# Side-chain swaps in a nanobody against ribosome-binding factor A

The target is ribosome-binding factor A from the Parcubacteria group: MSNFRDIKIENRVKELSASFIEREASPSSLITVTRVLMSKDSKKAKIMISVLPKEKENAAYGFIKRNLGEMRKYISSSLKINPIPFLDVEIDEGEKNRQKIDELLNNS

The starting nanobody, numbered sequentially along its chain: QVKLEESGGGLVQAGGSLRLSCAASGRTSSIHNFGWFRQTPGKERELVAAIRLMRGSTHYADSVKGRFTISRDNAKSTVYLQMNSLKPEDTAVYYCAAVDLGISKLYWGPGTQVTVSS

Predicted structure:
């Protein structure tokens, strides 16, 4: 279980990573930061994303993966905590499946 | 939260034009990324056009380049899709989608029908 401090950090990292992506990523896809998963020692944060359309998924993932250092720098400039967790990115397969189900249900 | 609503769909002859609107209401201050998708029965939703509101950068599917233009109003709460030189294959339900950066959530509108007759 995350403690209160970790939940606050997760929310700020989630907001700031989403802002970085909105500012810097190609407009060819809609990228949603769905969750941030902090390691137990709070030294690592995994940025979970979903991407629409699916065909742009690899390009969006690759862009973010290549720019994790710049993203960390952006987040660091906005937070007073030091050190900022090291970042990684991963496709949120659970959220991708939920969005697919929602599409099917809403097309009735 | 945020509600999206499309308008401006309808029946038009091939070669004609329509302008779709996507109005965002509610807590819209953190909505910064919009897309127009379209869907025909039995197929997945296709991205048609997208805009990043911060920089105004845009993207279009190859099938609509040069014919469709995505734009926004000054308040950034309404996004438009100008559709010119319409073809029967543009017939679809058009959906607006938006990403809320503040809570990292994707919203969809209910869709608007566009029908292009030959």
């Amino acid at each position: 279980m995350s403690n209160f401090r970790d939940i606050k950090i997760e929310n700020r990292v989630k907001e700031l990573s989403a802002s970085f992506i909105e500012r810097e990523a190609s407009p060819s896809s809609l990228i949603t930061v769905t969750r941030v998963l902090m390691s137990k020692d709070s030294k690592k944060a995994k940025i979970m994303i979903s991407v629409l359309p699916k065909e742009k998924e690899n390009a969006a993932y690759g862009f973010i993966k290549r720019n994790l250092g710049e993203m960390r720098k952006y987040i660091s400039s906005s937070l007073k905590i030091n050190p900022i967790p090291f970042l990684d990115v991963e496709i949120d397969e659970g959220e991708k499946n939920r969005q697919k189900i929602d599409e099917l249900l809403n097309n009735s | 939260q945020v509600k999206l609503e499309e308008s401006g769909g309808g029946l038009v002859q091939a070669g004609g034009s329509l302008r779709l609107s996507c109005a965002a209401s509610g807590r819209t201050s953190s909505i910064h990324n919009f897309g127009w998708f379209r869907q025909t029965p039995g197929k997945e939703r296709e991205l048609v056009a997208a805009i990043r509101l911060m920089r105004g950068s845009t993207h279009y599917a190859d099938s609509v380049k040069g014919r469709f233009t995505i734009s926004r109003d000054n308040a950034k709460s309404t996004v438009y899709l100008q559709m010119n030189s319409l073809k029967p294959e543009d017939t679809a339900v058009y959906y607006c989608a938006a990403v809320d950066l503040g809570i990292s959530k994707l919203y969809w509108g209910p869709g608007t029908q566009v029908t292009v007759s030959s």

All structures and effects described here come from computation, not from experiment.

## The binder's CDR2 and CDR3 loops

The first candidate carries L101K in CDR3, where the binder's leucine rests against A18 and E22 on a target helix. Versus the parent, meaning the best design so far, this variant is probably a much weaker binder. It cannot be placed on the target with confidence. Although lysine could in principle pair with E22, the site likely prefers a nonpolar side chain, so the leucine stays.

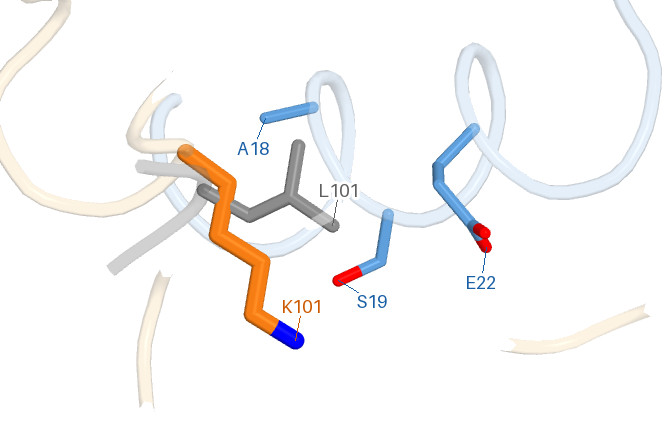
L101K beside target residues A18, S19 and E22, with the old side chain in gray, the new one in orange and the target's residues in blue. In every panel, a dashed line is a polar contact in that particular model; the text follows the consensus of the predictions, so the two can differ.

The next candidate combines R55S/T58N in CDR2. The binder's R55 lies against the target's R23, while its T58 only grazes the target's P27. The predicted interaction suffers badly, and the pair is dropped. No reliable binding mode emerges. Serine may be too short to replace the arginine's contact, but the two swaps cannot be judged separately.

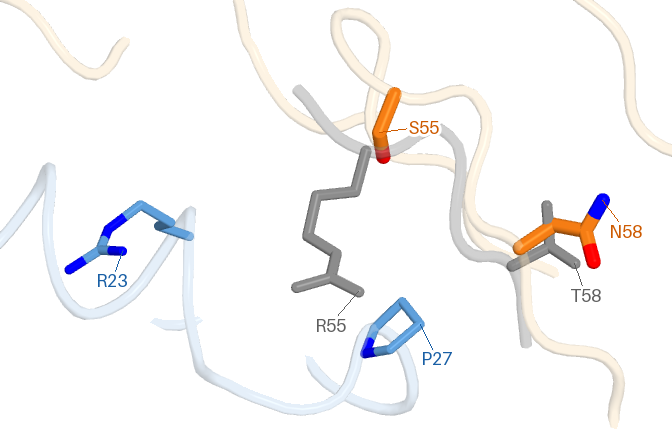
R55S/T58N with target residues R23 and P27.

L53V/L106F changes one residue in CDR2 and one in CDR3. The binder's L53 brushes the target's E22, and its L106 sits loosely by the target's L30, T32, L52 and Q99. Introducing the pair lowers the predicted affinity, so the parent stands.

The new ring at 106 fits against all four of those neighbors and several more, while V53 remains peripheral. Elsewhere, the binder's R45 leaves the target's E103, and its R52 loses contacts with the target's I21 and A25. Added packing in one place may come at the expense of the fit in another.

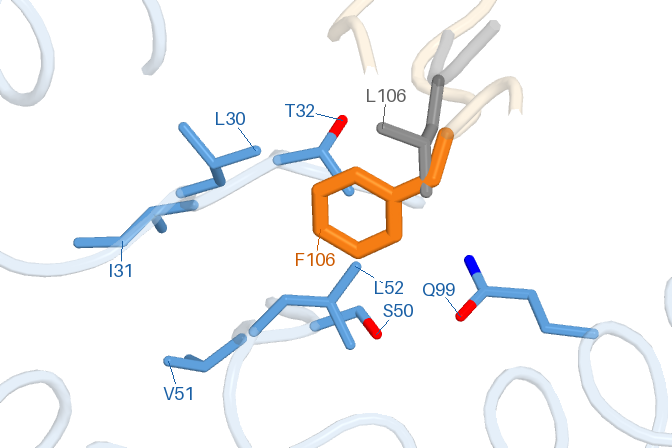
L106F with target residues L30, I31, T32, S50, V51, L52 and Q99.

## CDR1 and the target's E22 and L30

H32F replaces a CDR1 histidine that leans on the target's E22. Compared with the parent, this variant is probably an equally good binder, and it is not adopted. Phenylalanine leans on E22 just as histidine does, which suggests that the contact needs a ring's shape more than histidine's polar atoms.

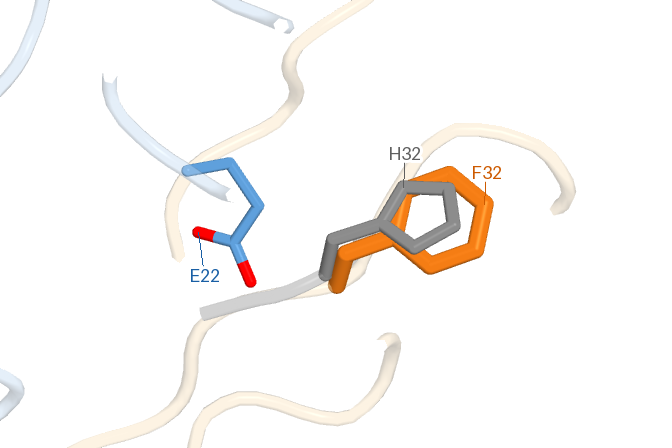
H32F next to the target's E22.

G35P alters a CDR1 glycine in faint contact with L30, on a target strand. The modelled interaction suffers severely, and glycine is retained. The variant has no dependable placement on the target. Proline adds bulk and restricts the backbone, and either could be disruptive where the parent has no side chain.

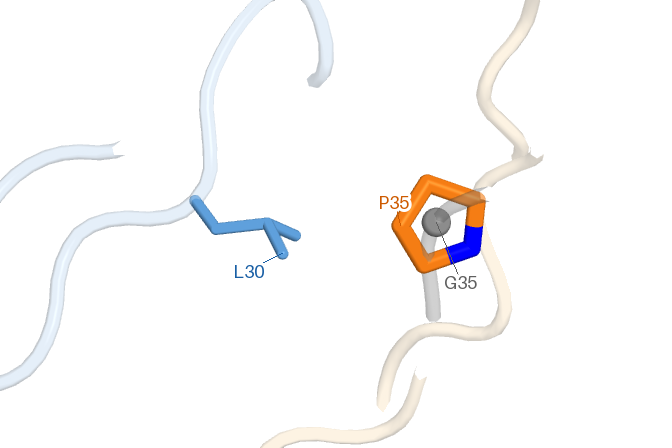
G35P near the target's L30.

One position earlier comes F34I, at a phenylalanine that also has little contact with the target's L30. Introducing it raises the predicted affinity, and this candidate becomes the parent. Isoleucine is just as remote from the target, but the binder's neighboring N33 now settles against L30. The benefit is therefore likely indirect, perhaps a small adjustment in how CDR1 sits.

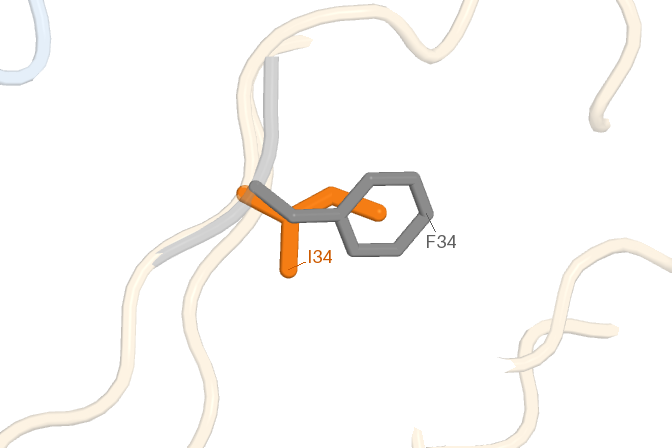
F34I, with no target residue near enough to be drawn.

## Backbone contacts along the target's loop and strand

R52F replaces a well-connected CDR2 arginine. It forms a salt bridge with the target's E22, lies along the loop from A25 to P27, and hydrogen-bonds to the backbone of A25, S26 and S29. Relative to the parent, the variant is probably a far weaker binder and is discarded. Its position on the target becomes uncertain. Arginine can donate hydrogen bonds to several backbone carbonyls at once, and an aromatic ring presumably cannot stand in for that network.

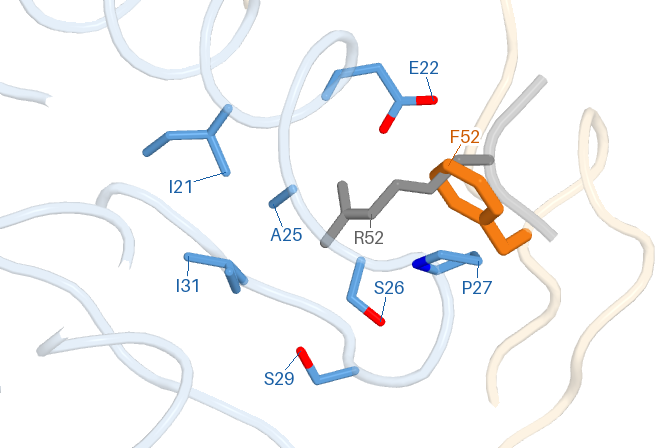
R52F among target residues I21, E22, A25, S26, P27, S29 and I31.

R55F/S104F puts aromatic rings in CDR2 and CDR3. In this parent, the binder's R55 bonds to the backbone of the target's R23, close to that residue's positive charge, and pairs with E24. The binder's S104 touches the target's K14 and bonds to the backbone of V33. The predicted interaction suffers greatly, so neither swap is kept. No convincing complex forms. Lost polar contacts, crowding at 104 or both could be responsible.

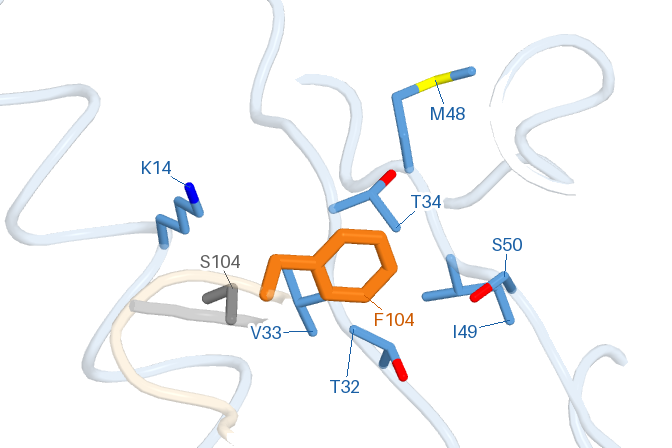
S104F, with the variant laid onto the parent's pose, amid target residues K14, T32, V33, T34, M48, I49 and S50.

S104G removes the side chain from that same serine, which lies by the target's K14 and V33. Introducing this swap increases the computed affinity, and it is carried forward. Glycine only skims the target's K14 and T32 to T34, and the bond to V33 is gone. However, the backbone of the binder's I103 now hydrogen-bonds to K14. A smaller, more flexible residue probably lets CDR3 settle more comfortably.

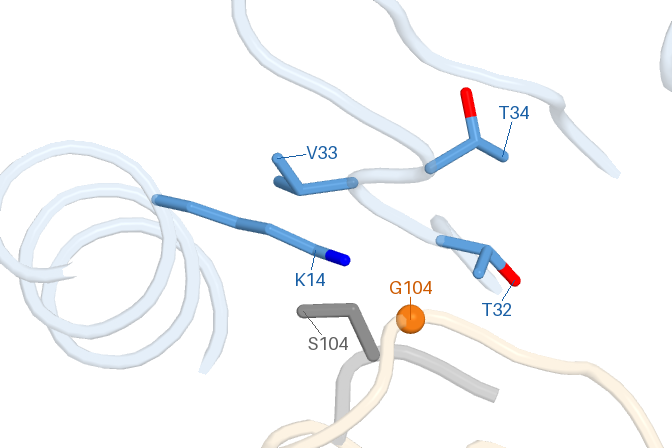
S104G beside target residues K14, T32, V33 and T34.

## Around the target's E22 and P27

M54T shortens a CDR2 methionine that rests on the target's E22. Versus the parent, this variant probably binds about as well, and methionine remains. Threonine keeps the contact and adds a hydrogen bond to E22. Meanwhile, the binder's R45, R52 and R55 lose hydrogen bonds to the target's N107, I21 and R23, respectively, so the gain and the losses may cancel.

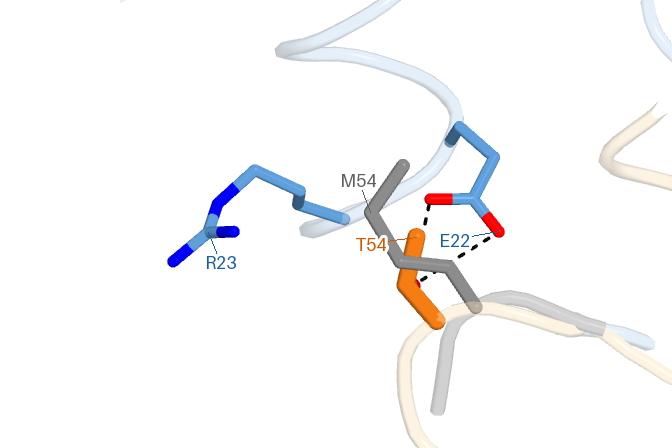
M54T with target residues E22 and R23.

G35F returns to the CDR1 glycine at the edge of the target's L30. The interaction is predicted to suffer heavily, and the parent is unchanged. The ring does press against the target's S29 and L30, and other packing appears nearby. Yet the binder's R52 loses its salt bridge and packing with E22, along with its bond to the I21 backbone. Taken with the proline result, this suggests that position 35 has little room for a side chain.

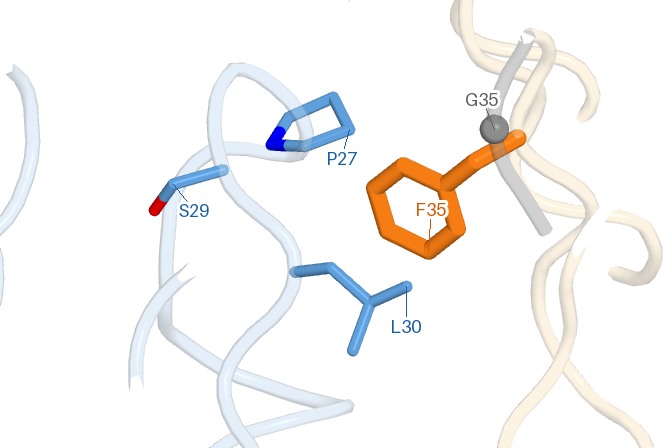
G35F with target residues P27, S29 and L30.

H32F/M54R changes two binder residues that both lie against the target's E22. Introducing the pair raises the expected affinity, making this candidate the new parent.

F32 keeps its contact, while R54 forms a salt bridge with E22 and a hydrogen bond to the target's S19. The binder's R52 gives up its own E22 salt bridge and its bond to I21, and its R55 no longer pairs with the target's E24. A long, positive side chain plausibly suits this acidic spot. H32F alone made little difference in an earlier parent, which hints at a role for R54, but M54R is never tested by itself.

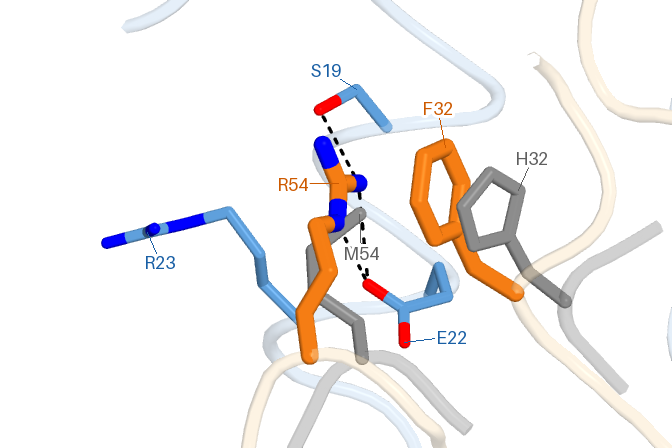
H32F/M54R with target residues S19, E22 and R23.

A50S adds a hydroxyl to a CDR2 alanine in light contact with the target's P27 and L30. Against the parent, the variant is probably an equally good binder, so alanine stays. Serine reaches the backbone of P27 with a hydrogen bond. That gain may be offset as the binder's R45 and Y95 release the target's N107 and its R55 loses the bond to R23.

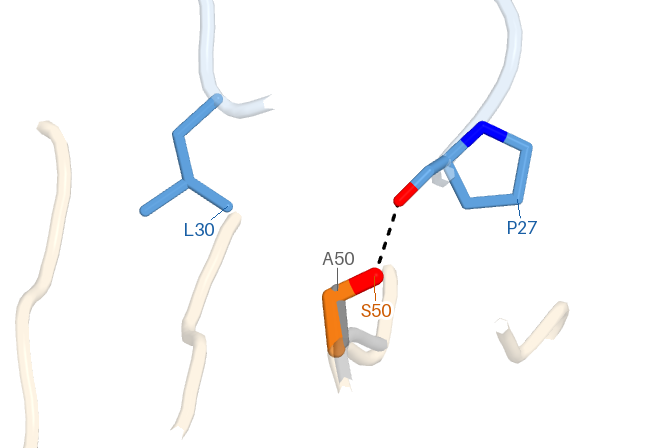
A50S near target residues P27 and L30.

## CDR2 and CDR3 in combination

R52Y/G104L alters the binder arginine that now bonds to the backbone of the target's E22, A25, S26 and S29, together with the glycine bordering the target's K14 and T32 to T34. The computed interaction suffers sharply, and the pair is set aside. No trustworthy arrangement of the complex is found. Either swap could be the cause, since tyrosine cannot reproduce arginine's many hydrogen bonds and leucine adds bulk where removing a side chain helped.

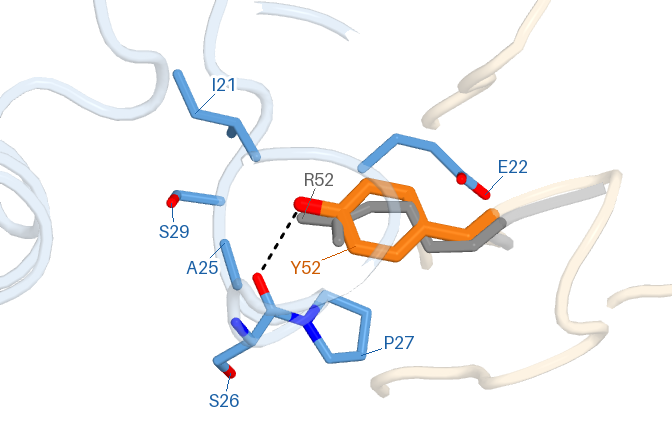
R52Y among target residues I21, E22, A25, S26, P27 and S29.

S57T/G102R enlarges two marginal binder residues: S57 by the target's P27, and G102 by its K14 and E15. Introducing them leaves the predicted affinity about where it was, and the parent is kept. T57 now rests on P27, and R102 lies against E15 without forming a salt bridge. Those modest gains may be balanced by losses in the binder's framework, where E44 parts from the target's K100, and R45 and Y95 from N107.

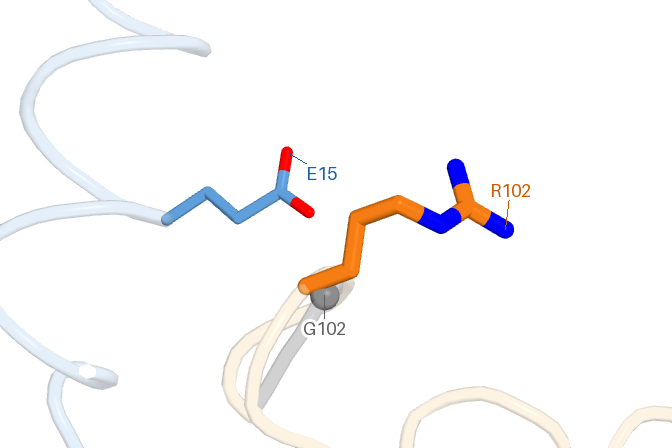
G102R beside the target's E15.

In L53Y/K105V, the binder's leucine is only just in reach of the target's E22, and its lysine of the target's T32. Versus the parent, this variant is probably the weaker binder and is not taken up. The backbones of binder residues 53 and 54 now bond to E22, while V105 stays peripheral. However, the binder's F32 leaves E22, its R54 loses the target's S19, and its E44 loses the target's K100. These losses may outweigh the new bonds, though neither swap can be singled out.

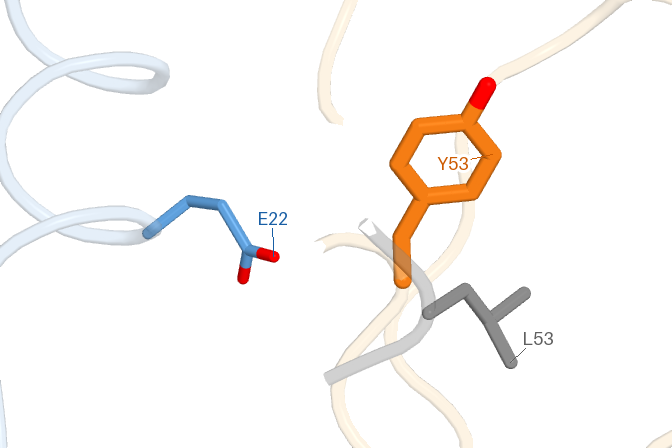
L53Y next to the target's E22.

## The resulting complex

The best design carries H32F/F34I/M54R/S104G. It is predicted to bind far better than the starting nanobody, with a confidently modelled interface.

Its sequence is: QVKLEESGGGLVQAGGSLRLSCAASGRTSSIFNIGWFRQTPGKERELVAAIRLRRGSTHYADSVKGRFTISRDNAKSTVYLQMNSLKPEDTAVYYCAAVDLGIGKLYWGPGTQVTVSS

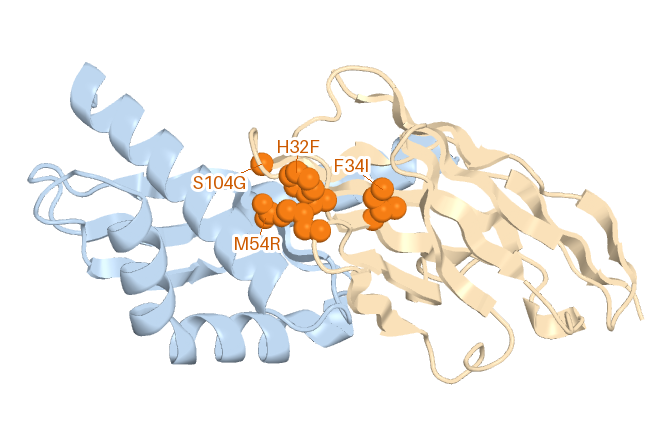
The whole final complex, with the target in pale blue, the binder in pale orange and the side chains that differ from the start as orange spheres.

## What this target wants from a binder

The predictions favor arginine at binder position 52, bonding to the target's backbone at E22 and along the A25 to S29 loop. Around the target's E22, they favor leucine at 101 and the pairing of a ring at 32 with arginine at 54. The binder's R55, against the target's R23, appears worth keeping, although it is only ever changed alongside another residue.

The preferred residues near the target's L30 to T34 strand are compact: glycine at binder positions 35 and 104, and isoleucine rather than phenylalanine at 34. The binder's F37, V99, L106 and W108 supply nonpolar cover for the target's L30, T32 and L52. Its Q39, R45 and Y95 bond to the target's N107, and its E44 pairs with K100. Of these supporting positions, only 106 is ever varied.

The predictions argue against aromatic rings at 52, lysine at 101, proline or a ring at 35, and probably bulk at 104. They also give little reward for a new contact that comes with the loss of established ones elsewhere.